# Shaping a minibinder against a DUF1460 protein

The target is a DUF1460 domain-containing protein from Prolixibacteraceae: MKSTLFFLVLIFTITSCTSKTKTVTETSVKAVYLQKDKEILEQILQLYSNEKNTATSDLIIKVGTFFKEMPYIAHTLETEPEQLIVNLREFDCTTFAENVLAVSRTIKCGTPSFEQFAKELQSIRYRNGIINGYPSRIHYFSDWIYESNKRNLIKDVSEEIANIPYTLKVNFMSTHPESYAQLKDTTLIPLIAAQEQEISKRKMYFIPEEKIVEFENLLKDGDIAGITTSIKGLDISHVVILQRVGERIHILHASQTANKVILSEETLEEYLKSSKSATGIMVARPL

The starting binder is a 64-residue miniprotein with three helices: MSERTEEQREYKEERREVIKRLRKKHGLPPDDPRNDEAMEILDLIFSGEAFNEKTALEIIKQII

Here is the predicted structure of the unmutated complex.
């Protein structure tokens, strides 16, 4: 099915006269958003207008804290055709981390704006920053950390912290296509499977949950962590931002259980121990 | 916001009841603290209209 996002083309419009000069340059980013999203972003950019020299890690904590109490809502990206959805009103664990990173990077750019934010978000969410259908959205955190490290958006610090190999085998999406609305287009399944095979060949590292206390002093505010899982074919079960509270690391995250963005009362160690399926973390340090 | 929050609660309650029913049907205690863990994982997996009880049971069995 083809779907033409006509309203965006039109704002962009024709070209013409003068001859018009306006070619519709496909602005590299055509975002779907509500006016409220633009207002929220402009509020954050104004609030932190003097923070261009603040470390990205510190901005991540500031921006993530700004979003505390926002509602948890899952599955906000599931449209056809695949498009850049801006939603700063509500989050799941993945969209929380993506938006916080994108806002933080926008604060540091030369000309912060909603357009620049949309460019940052597209760059973070899509392979090589290019939207090319559902498979171009990065679906696995282990893929995201690898690709984002290559593009210098983050540094994968898992090896330098713990130097412990993680055996990575992902195949969940391609072996459960009926669980993903967009995979009713069965021509996409081989594309996803090929991505999963490439991910599964990579050498990745993690911090096992039983060693969290040993390595906790090497974790930093603003680190983005994927909670690794024993569930067959998945890499992670949750995405969090790490924040030190006193001497211990806690998690700043969109919590399904709490129905909102929170800074956890429990430590990261306690969070991991309370989960049957959690096995540890992979850690991305924003640059 | 309050309307969306109420819809989220209703959706969440429906899925929690499905999890309890699946657990009971398969010989597991229907009320278990790990039901919240299952809910989190299932939110990562399903788009909202693609819920699949076979896959949900597969996840539940891995968290016992």
């Amino acid at each position: 099915m083809k779907s033409t996002l006509f309203f965006l083309v039109l704002i962009f419009t024709i070209t013409s006269c003068t001859s018009k000069t306006k070619t519709v340059t496909e602005t590299s980013v055509k975002a779907v958003y509500l006016q409220k999203d633009k207002e929220i972003l402009e509020q954050i950019l104004q609030l932190y207008s003097n923070e261009k020299n603040t470390a990205t890690s510190d901005l991540i904590i500031k921006v993530g804290t700004f979003f505390k109490e926002m509602p948890y809502i899952a599955h906000t990206l599931e449209t056809e055709p695949e498009q850049l959805i801006v939603n700063l009103r509500e989050f799941d664990c993945t969209t929380f981390a993506e938006n916080v990173l994108a806002v933080s990077r926008t604060i540091k750019c030369g000309t912060p704006s909603f357009e620049q934010f949309a460019k940052e978000l597209q760059s973070i969410r899509y392979r090589n920053g290019i939207i090319n259908g559902y498979p171009s959205r990065i679906h696995y955190f282990s893929d995201w950390i690898y690709e984002s490290n290559k593009r210098n958006l983050i540094k994968d610090v898992s090896e330098e912290i713990a130097n412990i190999p993680y055996t990575l085998k992902v195949n969940f999406m391609s072996t459960h296509p009926e669980s993903y609305a967009q995979l009713k287009d069965t021509t996409l399944i081989p594309l996803i499977a090929a991505q999963e095979q490439e991910i599964s060949k990579r050498k990745m590292y993690f911090i096992p949950e039983e060693k969290i206390v040993e390595f906790e002093n090497l974790l930093k505010d603003g680190d983005i962590a994927g909670i690794t899982t024993s569930i067959k074919g998945l890499d992670i079960s949750h995405v969090v931002i790490l924040q030190r509270v006193g001497e211990r690391i806690h998690i700043l995250h969109a919590s399904q259980t709490a129905n909102k963005v929170i800074l956890s009362e429990e430590t990261l160690e306690e969070y991991l121990k309370s989960s049957k399926s959690a096995t540890g973390i992979m850690v991305a340090r924003p640059l | 916001m309050s309307e969306r929050t109420e819809e989220q609660r209703e959706y969440k309650e429906e899925r929690r009841e499905v999890i309890k029913r699946l657990r009971k049907k398969h010989g597991l205690p229907p009320d278990d603290p790990r039901n919240d863990e299952a809910m989190e994982i299932l939110d990562l997996i399903f788009s909202g209209e693609a819920f699949n009880e076979k896959t949900a049971l597969e996840i539940i069995k891995q968290i016992i």

At the center of the site, the binder's second helix lays Ile41, Leu44 and Ile45 against a largely hydrophobic surface that includes target Phe172, Tyr180, Ile231, Leu234 and Ile236. Polar contacts surround this core. The first helix reaches target Glu90, Gln256 and Asn259, the second meets Ser275 through Ser277, and the third meets His176 and Ser179.

All effects on binding described here are estimated from computed structures, with no experimental test. Each design modifies the template, meaning the best design so far, which is initially the starting binder.

## Around the hydrophobic core

The first substitution, A50V, enlarges a binder loop alanine that rests against target Ser179. It is expected to make little difference. Valine reaches target Ala181 as well, apparently to no advantage, and the template keeps alanine.

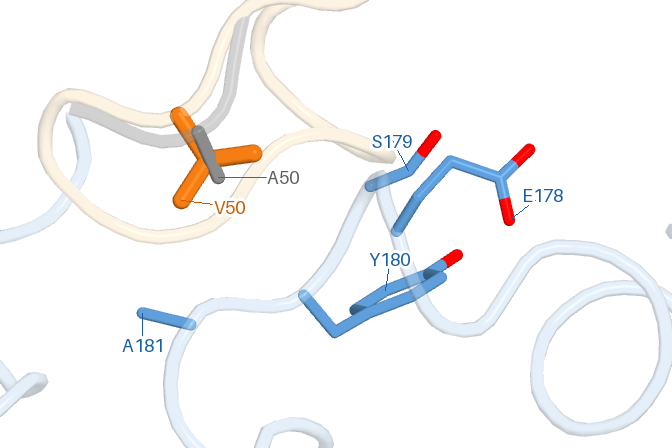
A50V beside target Glu178 through Ala181, with the old side chain in gray, the new one in orange and target residues in blue. Here and below, any dashes link polar atoms that lie close in one sampled model; only those that persist from model to model count as bonds in the text.

In the second helix, M39L replaces a methionine lying against target Gln256. Predicted binding stays about level, so the template is unchanged. Leucine only grazes Gln256, while binder Asn52 gains a hydrogen bond to target Ser179. The methionine contact may count for little.

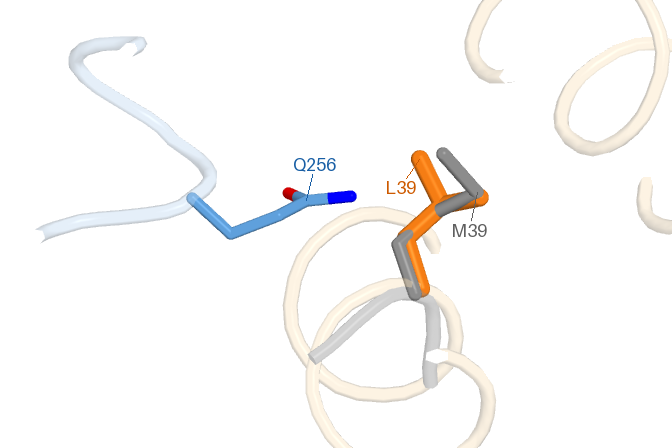
M39L next to target Gln256.

Farther along that helix, I45R puts arginine in place of an isoleucine nestled among target Phe172, Tyr180 and Leu234. This is expected to hurt badly. Arginine hydrogen-bonds to the backbone of target His139 and touches Tyr140 and Leu234, but loses Phe172. The new polar contacts probably cannot repay the cost of moving a charge out of water into greasy surroundings.

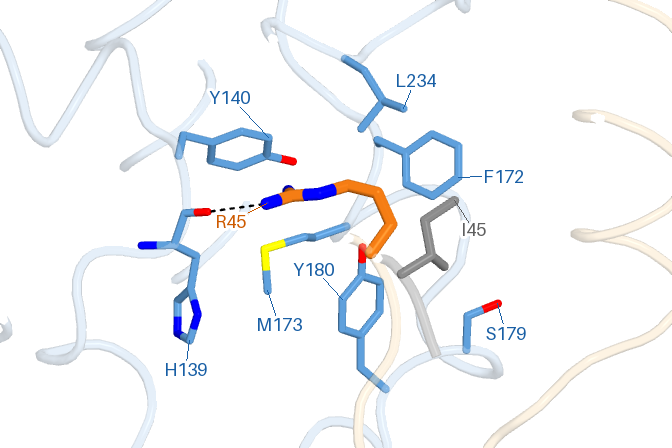
I45R among target His139, Tyr140, Phe172, Tyr180 and Leu234.

## The polar rim and its neighbors

R9V changes a first-helix arginine that just brushes target Asn259. The expected effect is neutral, and the substitution is not kept. Valine makes no lasting contact with the target, suggesting a peripheral position, and the bond from binder Asn52 to target Ser179 appears again.

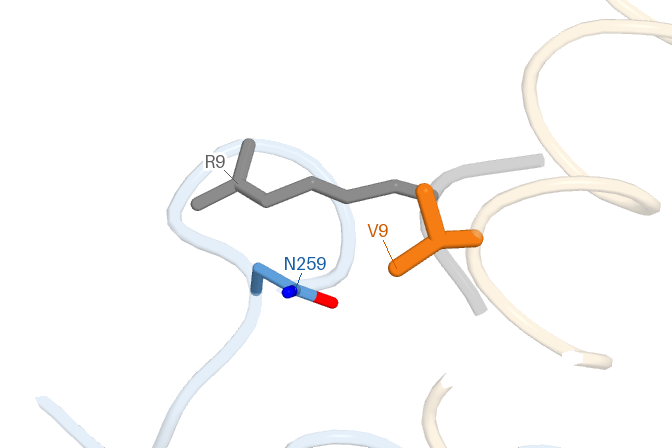
R9V near target Asn259.

The next design combines K12T, E37D and E58S, one in each helix. Binder Lys12 hydrogen-bonds to target Asn259 and the backbone of Gln256 and Thr257. Binder Glu37 bonds to target Ser275, Ser277 and the backbone of Lys276 and Ser277, while binder Glu58 bonds to target His176.

Together, these substitutions are expected to hurt severely. Thr12 and Ser58 lose their predecessors' hydrogen bonds, and Asp37 holds the serines but not the backbone. The salt bridge from binder Arg4 to target Glu90 also disappears. Shorter side chains plausibly fail to span the gaps, though the blame cannot be divided among them.

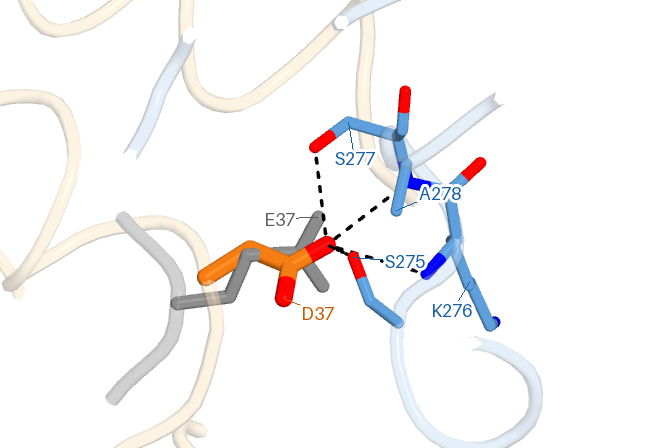
E37D beside target Ser275 through Ala278.

Another design joins K12Q and E37D with I45K, altering the same rim bonds at binder positions 12 and 37 along with the isoleucine beside target Phe172. It is expected to hurt a great deal. Gln12 loses the lysine's hydrogen bonds, and Asp37 lets go of target Ser277. Lys45 still touches target Phe172, Tyr180 and Leu234, but brings a charge among them. That may be costly, as with arginine, although this design does not isolate it.

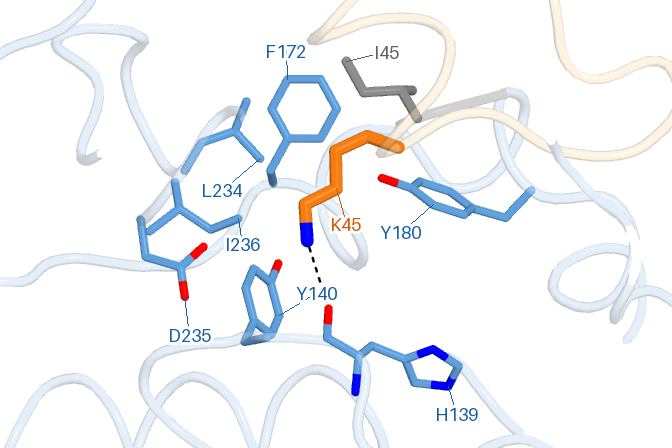
I45K with target Tyr140, Phe172, Tyr180, Leu234 and Ile236.

## The second and third helices

E40Q, I45V and I59W come together. Binder Glu40 lightly contacts target Gln256, Thr257 and Tyr271, binder Ile45 sits in the core, and Ile59 on the third helix leans against target Phe172 and Ile231. The combination is expected to hurt greatly. No reliable bound arrangement emerges, so there are no new contacts to interpret. Valine might leave a gap, or tryptophan might crowd the interface, but both ideas are conjecture.

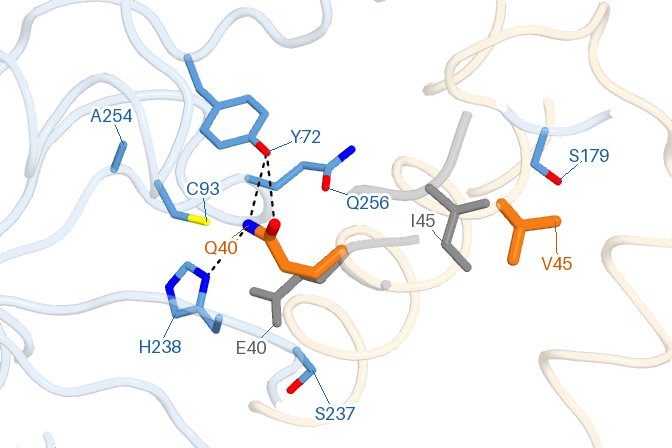
E40Q and I45V with target Tyr72, Cys93, Ser179, Ser237, His238 and Gln256.

E37D, E58D and I59V each remove one carbon, from binder side chains that meet the target's Ser275 loop, His176 and the Phe172–Ile231 patch, respectively. This trimming is expected to hurt. Asp37 loses its bond to the target's Ser277 side chain, Asp58 scarcely reaches target His176, and Val59 keeps target Phe172 but gives up Ile231. The binder's Arg4 salt bridge goes too. Since each side chain keeps its chemical character, reduced reach is a likely shared cause.

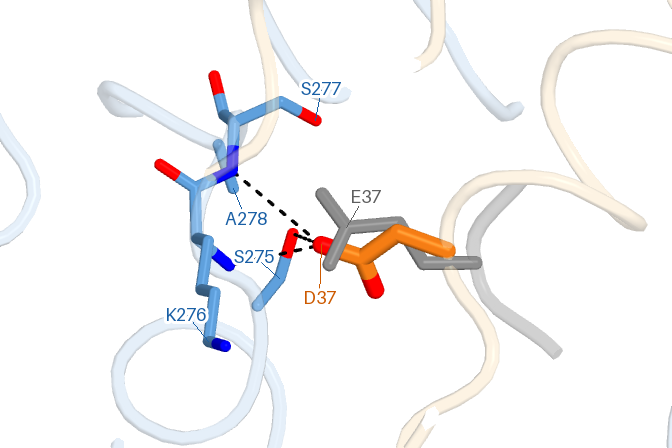
E37D against target Ser275, Lys276, Ser277 and Ala278.

## Beside target His75

K12E, D43L and F46V are applied together. The first reverses the charge of the lysine bonded to target Asn259. Binder Asp43 hydrogen-bonds to target Tyr72 and Gln256, while Phe46, in the following loop, touches target Ser179 and bonds through its backbone to His75.

The set is expected to hurt. Glu12 makes only glancing contacts, Leu43 touches the aspartate's partners without its side-chain hydrogen bonds, and Val46 retains just the backbone bond. The lost polar interactions are a plausible cause.

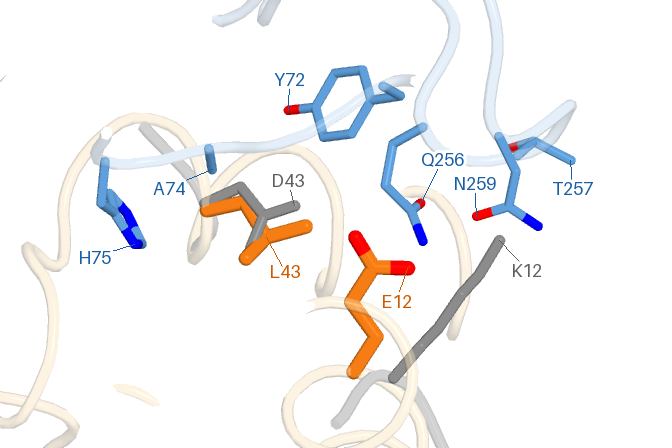
D43L and K12E with target Tyr72, Ala74, His75, Gln256 and Asn259.

F46V alone changes only the phenylalanine beside target His75 and Ser179. It is expected to neither help nor hurt, so Phe46 stays. Valine preserves both contacts here, which points toward K12E, D43L or both as the source of the previous loss.

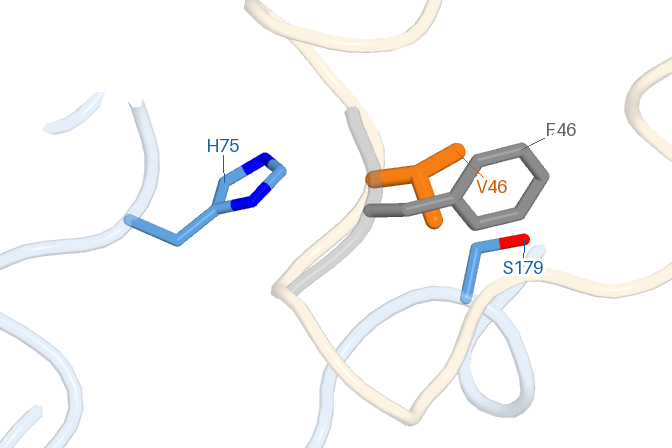
F46V beside target His75 and Ser179.

## Around target Ile236 and Ser237

Still on the starting template, L44H replaces a second-helix leucine resting against target Ile236 and Ser237. The substitution is expected to help, and this design becomes the template. Histidine keeps both contacts and adds a hydrogen bond to the Ile236 backbone. Binder Ser47 also gains contacts with target Tyr180 and Ala181, although binder Asp43 loses its bond to target Gln256. Either the new bonding or the flat ring's fit could explain the gain.

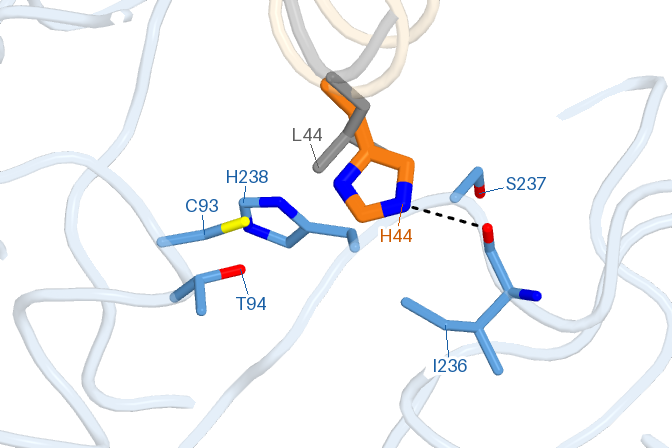
L44H among target Cys93, Thr94, Ile236, Ser237 and His238.

T5S, Q8L and H44F are then made on that template. In the first helix, Thr5 skims target Pro71 and Gln8 lies against target Ile73, while His44 carries the backbone-directed bond just described. This design is expected to help further and takes over as the template.

Ser5 has no consistent target contact, and Leu8 stays against Ile73. Phe44 gives up the hydrogen bond but touches target Cys93 as well as Ile236 and Ser237, and binder Asp43 regains its bond to target Gln256. A preference for a ring at position 44 would fit both histidine and phenylalanine, though the first-helix substitutions may share the credit.

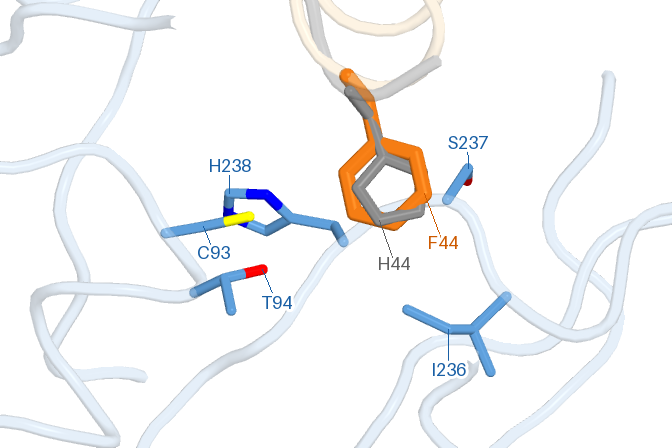
H44F among target Cys93, Thr94, Ile236, Ser237 and His238.

## Along the target's Ser179 face

On the updated template, F46L swaps the loop phenylalanine that contacts target His75 and Ser179. Leucine is expected to hurt here. It keeps both contacts, while elsewhere binder Asn52 loses its bond to Ser179. Valine was tolerated on the earlier template, so a simple need for a ring does not fit, and the local contacts leave the result unexplained.

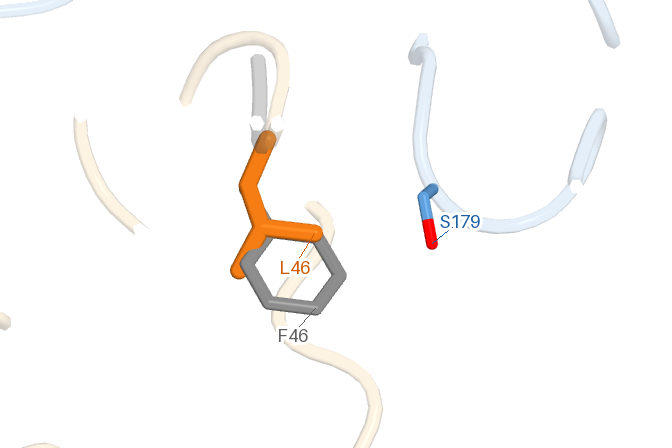
F46L next to target Ser179.

I45L, A50V and I63V exchange one hydrophobic side chain for another. In this template, binder Ile45 meets target Phe172 and Leu234, binder Ala50 lies along target Ser179 through Ala181, and binder Ile63 touches target Lys276. The design is expected to hurt substantially.

Leu45 keeps the same partners, Val50 loses target Tyr180, and Val63 makes only faint contacts. Binder Arg4 and Arg34 also lose their links to target Glu90 and Ser274. A50V alone was neutral earlier, which casts suspicion on the shape of Leu45 or the shorter Val63 without singling out either.

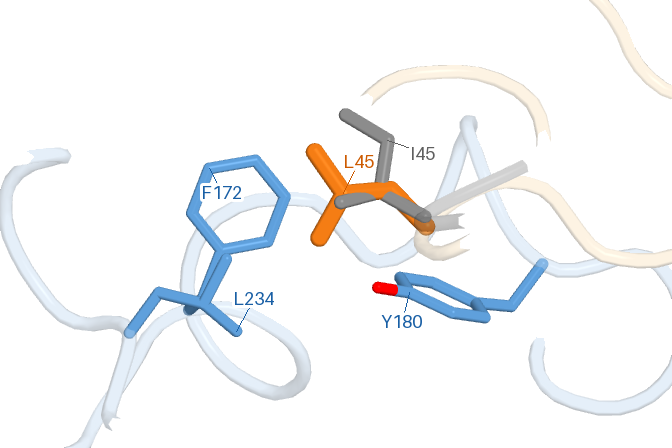
I45L among target Phe172, Tyr180 and Leu234.

## What this target wants

The best design overall carries T5S, Q8L and L44F relative to the start: MSERSEELREYKEERREVIKRLRKKHGLPPDDPRNDEAMEILDFIFSGEAFNEKTALEIIKQII

It is predicted to bind better than the starting binder, with a confidently modeled interface.

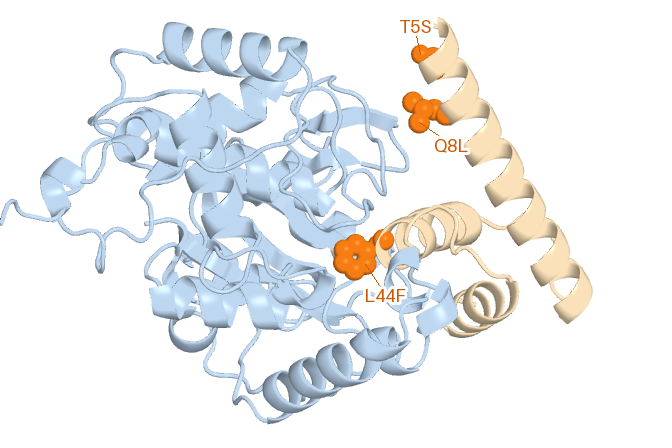
The final complex, with the target in pale blue, the binder in pale orange and side chains that differ from the start as orange spheres.

The predictions favor a hydrophobic center on the binder's second helix, with a ring at position 44 facing target Ile236 and Ser237, and isoleucine at 45 against target Phe172 and Leu234. They argue against a positive charge at 45, and every design that changes this isoleucine fares far worse.

Around that center, they favor keeping the binder's long, hydrogen-bonding Lys12, Glu37 and Glu58, its polar Asp43, and its isoleucines at 59 and 63. Shortening these side chains or removing their polar groups looks unfavorable, although that evidence comes from combined substitutions. Binder positions 9, 39 and 50 each tolerate the single substitution tried, while position 46 is safest as phenylalanine.